Biochemist: A tyrosine sits on a target helix, in a site rich in arginines. The target is a helix-turn-helix domain-containing protein from Coriobacteriia, and the binder is a 91-residue minibinder.

Target: MGEATTTETKSLRSMSELVTVRQVADCLPISRATIYNLIKDGKLKAVRVRGRMLLLNRDEVCAYFGL

Starting binder: SLRLILFKEEDGVKVKFVLGPEGVEKRNLVIDLTAIFKGRPYSFMLYAEGGEVDIYQEEEADEEAVEKVVRVIEKNKFEMVRRFKEALAAQ

Structural biologist: That is the target's Tyr36. All the structures and binding outcomes here come from computation, not measurement.

Biochemist: How does the first step, E58K/E60L in the binder, change affinity?

Structural biologist: It is predicted to lower it sharply. The binder's loop residues Glu58 and Glu60 form salt bridges with the target's Arg32 and Arg50, respectively, and Glu58 hydrogen-bonds to target Tyr36. The variant has no reliable placement, plausibly because it loses both acids and brings lysine toward arginine.

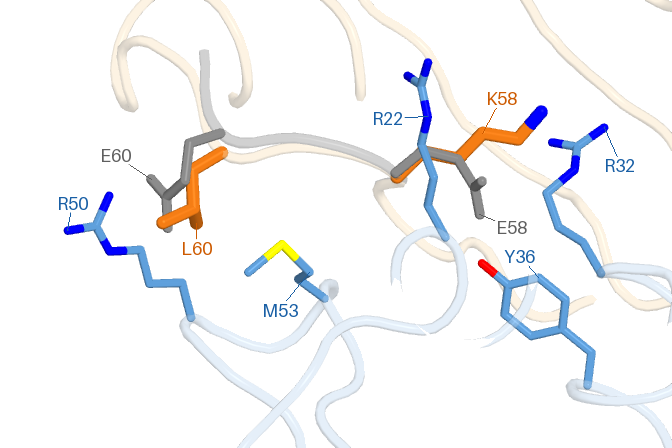
E58K/E60L near target Arg32, Tyr36 and Arg50, with old side chains gray, new ones orange and target residues blue. The close-ups each come from a single predicted structure, whose polar contacts are dashed; the discussion ignores those that don't recur across predictions.

Biochemist: Does R27K/I55V/Y56E make the association less stable?

Structural biologist: Yes, in the model. Loop position 27 loses its salt bridge to target Asp41, while strand position 55 still just grazes target Arg52. Glu56 keeps the tyrosine's contacts with target Tyr36 and Leu54 and pairs with Arg48, but may cover that surface less well. Binder Glu58 also loses its hydrogen bond to target Tyr36.

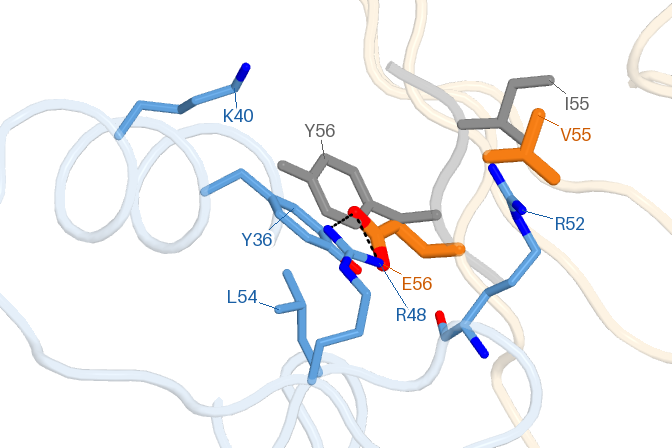
Y56E and I55V near target Tyr36, Arg48, Arg52 and Leu54.

Biochemist: How does E25D/E58R/E67K stack up against the best design so far?

Structural biologist: Far behind in predicted binding, with no trustworthy pose. Binder Glu25 originally hydrogen-bonds to target Asn37, and helix residue Glu67 pairs with target Arg52. Reversing the charges at 58 and 67 probably replaces attraction to arginines with repulsion.

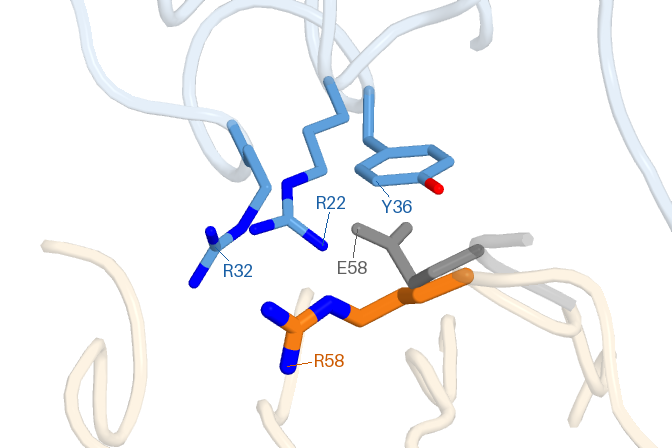
E58R near target Arg22, Arg32 and Tyr36.

Biochemist: What does N28T/E58I/E60Y do to affinity?

Structural biologist: The prediction is a large drop, and the placement is uncertain. Binder strand residue Asn28, which hydrogen-bonds to target Asn37, is replaced along with both loop acids. No positive charge is added, so the loss of polar partners may be enough.

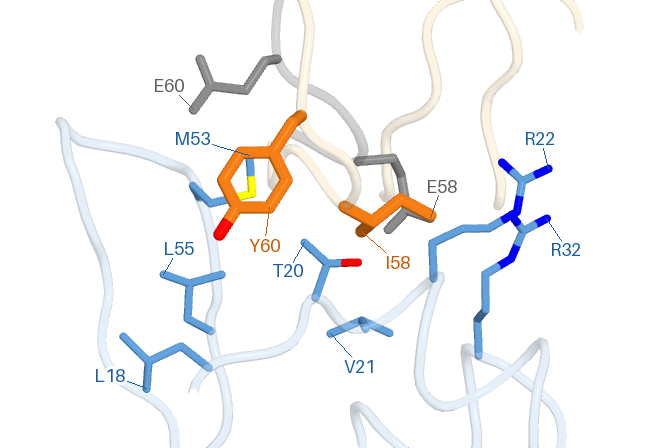
E58I and E60Y near target Arg22, Arg32 and Met53.

Biochemist: Is the complex less stable with E59H/E60R?

Structural biologist: Yes, computed stability falls. Binder Glu59 pairs with target Arg22, whereas histidine only brushes target Met53. Arg60 still rests on Met53 but loses the bridge to target Arg50. This loop seems to suit negative charge.

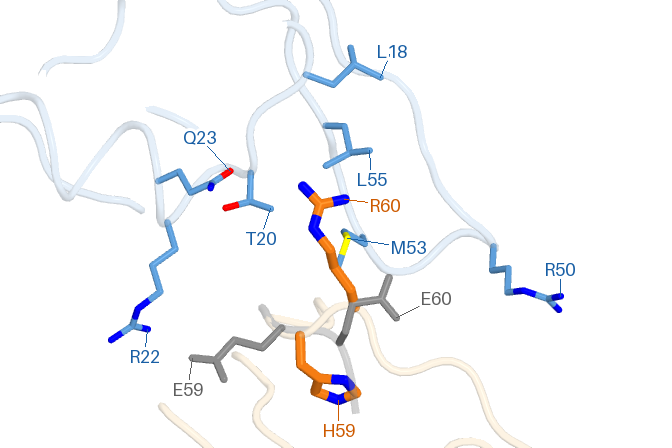
E59H/E60R near target Arg22, Arg50 and Met53.

Biochemist: Where does N28M/I55E/E60N stand on binding?

Structural biologist: Far behind, by prediction, without a dependable pose. Methionine lacks binder Asn28's amide for target Asn37, and Asn60 lacks the charge for target Arg50. Glu55 puts a charge at a hydrophobic strand position, which might disturb the binder's own fold.

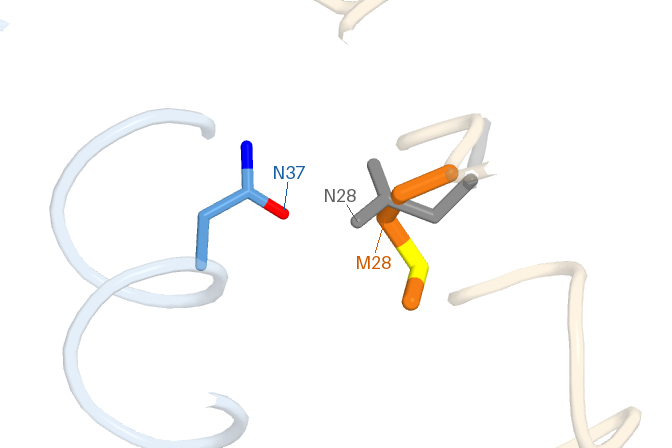
N28M near target Asn37, with the variant laid onto the earlier design's pose.

Biochemist: How does Y47F/E59R affect affinity?

Structural biologist: It probably leaves it unchanged. On the binder's strand, Phe47 keeps the ring against target Tyr36, Asn37 and Lys40, losing the hydrogen bond to Asn37. Arg59 faces target Arg22's like charge, but binder Glu58 now pairs with that arginine, perhaps compensating. The starting design stays.

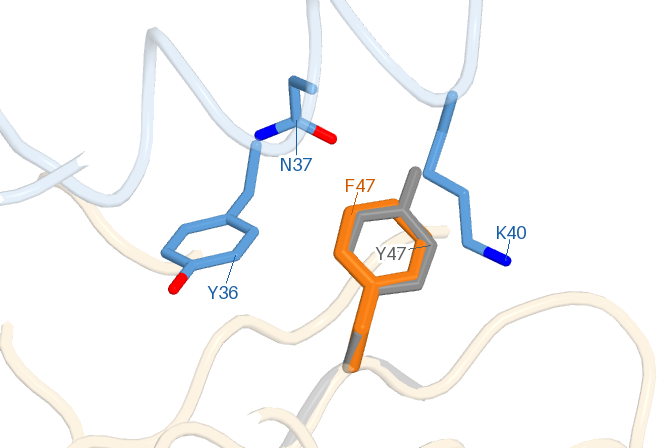
Y47F near target Tyr36, Asn37 and Lys40.

Biochemist: Does Y47H/E59Q/V66L destabilize the association?

Structural biologist: Yes, it is modelled as less stable. The smaller His47 ring reaches target Tyr36 and Lys40 but not Asn37, and Gln59 cannot form the salt bridge to target Arg22. On the binder's helix, Leu66 loses valine's light touch on target Arg52, and neighboring Glu67 loses its bridge there. Any of these could contribute.

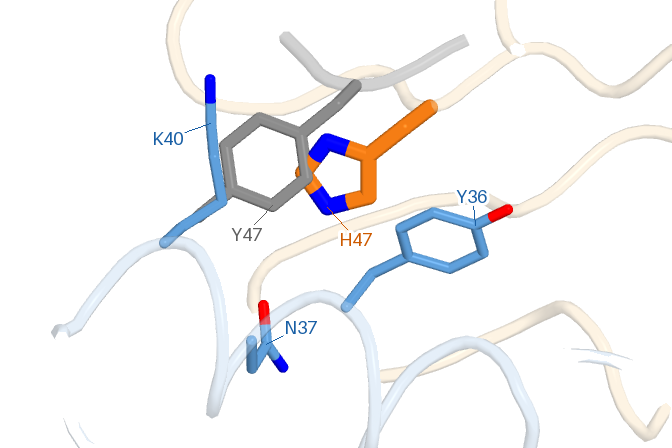
Y47H near target Tyr36, Asn37 and Lys40.

Biochemist: How does M45I/I55L compare with the best design so far?

Structural biologist: Far ahead in predicted binding, so both changes are carried forward. Binder Met45 lies against target Arg32 and Tyr36; Ile45 keeps only Tyr36. Leu55 remains at the fringe of target Arg52. Binder Glu58 gains a bridge to target Arg22, but it also does so in variants that fail to improve. Branched, less flexible isoleucine may steady the strand, though the contacts don't explain so large a gain.

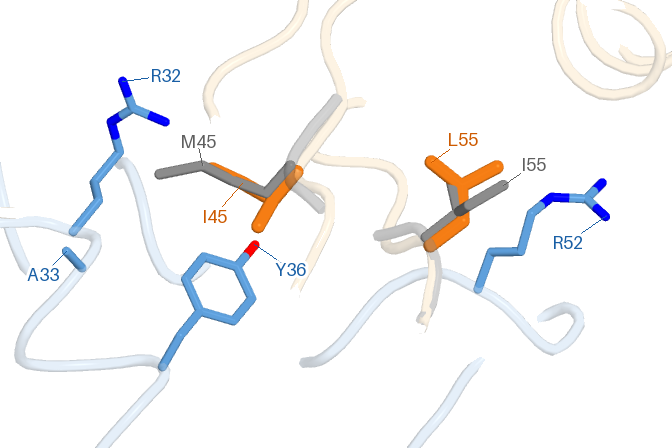
M45I/I55L near target Arg32, Tyr36 and Arg52.

Biochemist: On that new background, what does V30I/L55V do to affinity?

Structural biologist: It probably lowers it. Binder strand position 30 still sits on target Ala33, and 55 still skims target Arg52. Binder Glu22 leaves target Ser31, while binder Glu63 gains a bridge to Arg52. The larger isoleucine may fit less comfortably, but the contacts give no clear cause.

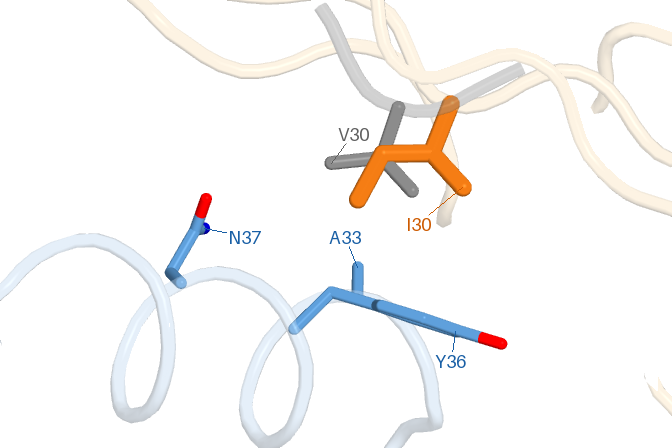
V30I near target Ala33, Tyr36 and Asn37.

Biochemist: Is the association less stable with E49D/Y56P/E63D?

Structural biologist: Yes, much less in the prediction, which finds no convincing pose. Proline removes the binder ring lying on target Tyr36 and Leu54, and probably disrupts the strand. The aspartates also shorten binder Glu49, which just reaches target Lys40, and Glu63, which pairs with target Arg50.

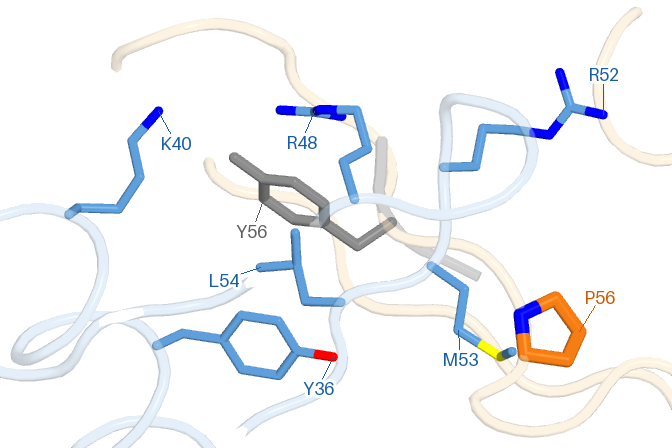
Y56P near target Tyr36, Lys40 and Leu54, with the variant laid onto the earlier design's pose.

Biochemist: How does K14A/K16E/L55V stack up?

Structural biologist: Ahead on computed binding, and it becomes the best design so far. Binder strand positions 14 and 16 have no lasting target contact before or after, and Val55 only grazes target Arg52. Elsewhere, binder Glu22 gains a salt bridge and a hydrogen bond to the backbone of target Arg32, while binder Glu25 and Tyr56 lose hydrogen bonds. A more negative binder may suit this positive site. Val55 also appears in a losing step, so it earns no separate credit.

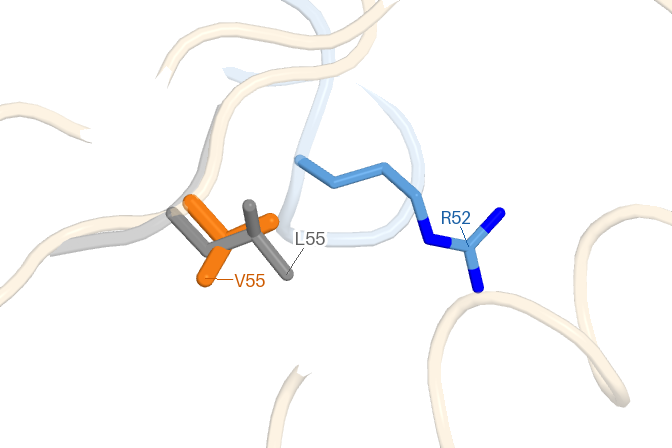
L55V near target Arg52.

Biochemist: How does K8Y/R27K/A65D change affinity?

Structural biologist: Probably very little, so it isn't kept. These strand, loop and helix positions now make no steady target contact with either side chain. Binder Ser43 gains a hydrogen bond to target Arg22, with no evident benefit.

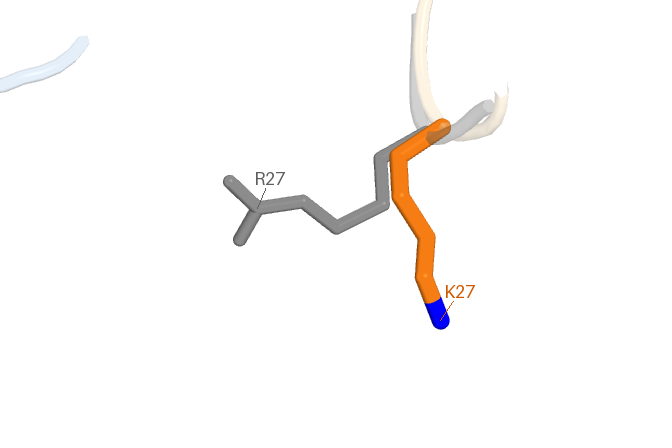
R27K, with no target residue close enough to draw.

Biochemist: Does Y47M/Y56E make the complex less stable?

Structural biologist: Yes, predicted stability falls steeply, and no credible pose emerges. Both binder tyrosines lie against target Tyr36, with Tyr47 also reaching Lys40 and Asn37, and Tyr56 reaching Leu54. Losing both rings probably removes too much packing surface.

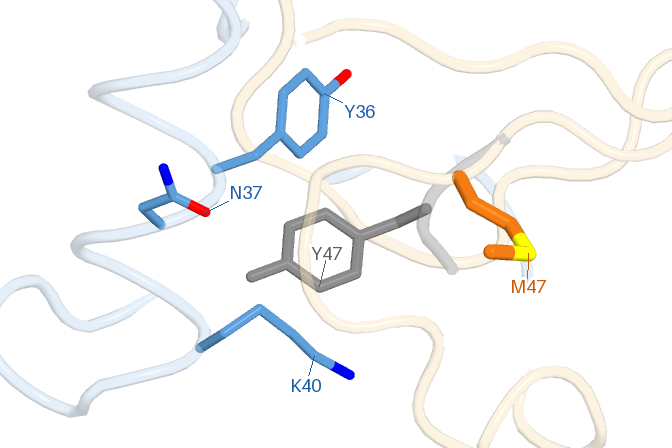
Y47M near target Tyr36, Asn37 and Lys40, with the variant laid onto the earlier design's pose.

Biochemist: Where does G20R/K26E stand against the best design so far?

Structural biologist: Roughly level in the model, and it isn't adopted. Neither the binder's strand position 20 nor its loop position 26 holds on to the target, before or after, which may explain the tolerance.

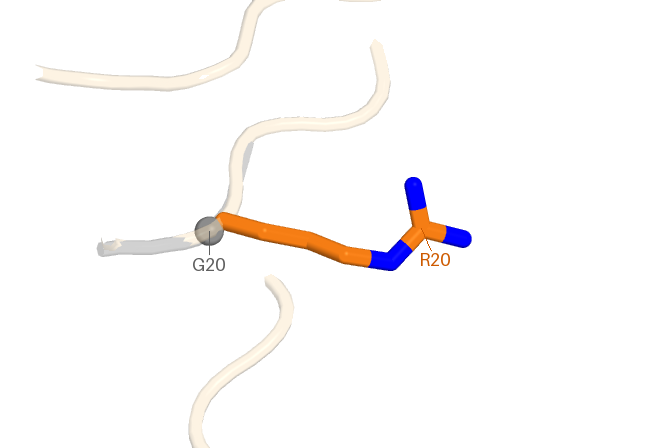
G20R, with no target residue near enough to show.

Biochemist: What does K8Y/F37A do to affinity?

Structural biologist: It is expected to stay about the same, so neither change is kept. Both binder strand positions lack steady target contacts in either form. Binder Glu63 loses its bridge to target Arg52 at no apparent cost.

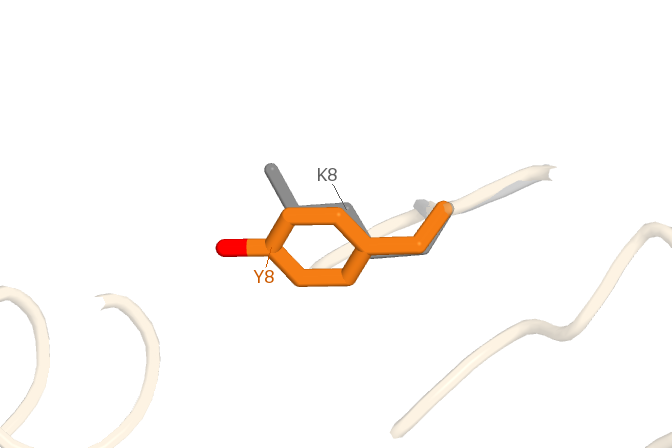
K8Y, with no target residue within drawing range.

Biochemist: Which design is best overall?

Structural biologist: The one carrying K14A/K16E/M45I/I55V relative to the start. Its predicted binding is far better, and its interface is modelled with confidence.

Final binder: SLRLILFKEEDGVAVEFVLGPEGVEKRNLVIDLTAIFKGRPYSFILYAEGGEVDVYQEEEADEEAVEKVVRVIEKNKFEMVRRFKEALAAQ

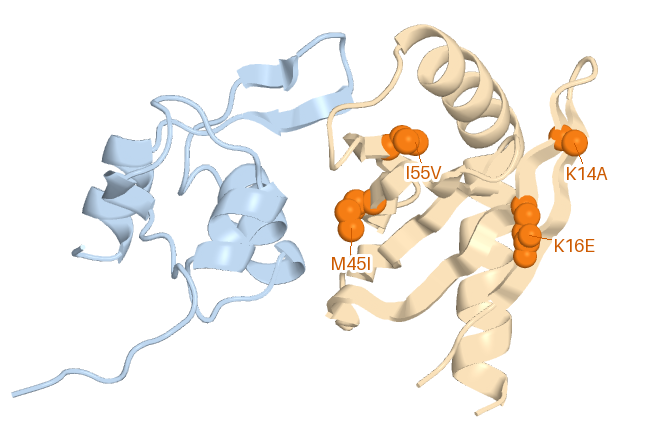
The final complex, with the target pale blue, the binder pale orange and side chains that differ from the start as orange spheres.

Biochemist: What does this target want from a binder?

Structural biologist: The predictions favor hydrophobic packing around target Tyr36, surrounded by acids. That means binder Ile45, a tyrosine or phenylalanine ring at 47, and Tyr56, with Val30 against target Ala33 and a hydrophobic residue at 55. Next door, binder Gln57 makes a backbone-to-backbone hydrogen bond with target Arg52.

Among the binder's acids, Glu22, Asp32 and Glu58 meet target Arg32; Glu58 and Glu59 meet Arg22; Asp54 meets Lys40; Glu63 meets Arg50; and Glu63 and Glu67 meet Arg52. Binder Glu60 rests on target Met53.

The predictions disfavor replacing Glu58 or Glu60, putting proline at 56, or removing both aromatic rings, while position 59 appears more forgiving. Because every step combines changes, these preferences for individual positions remain inferences.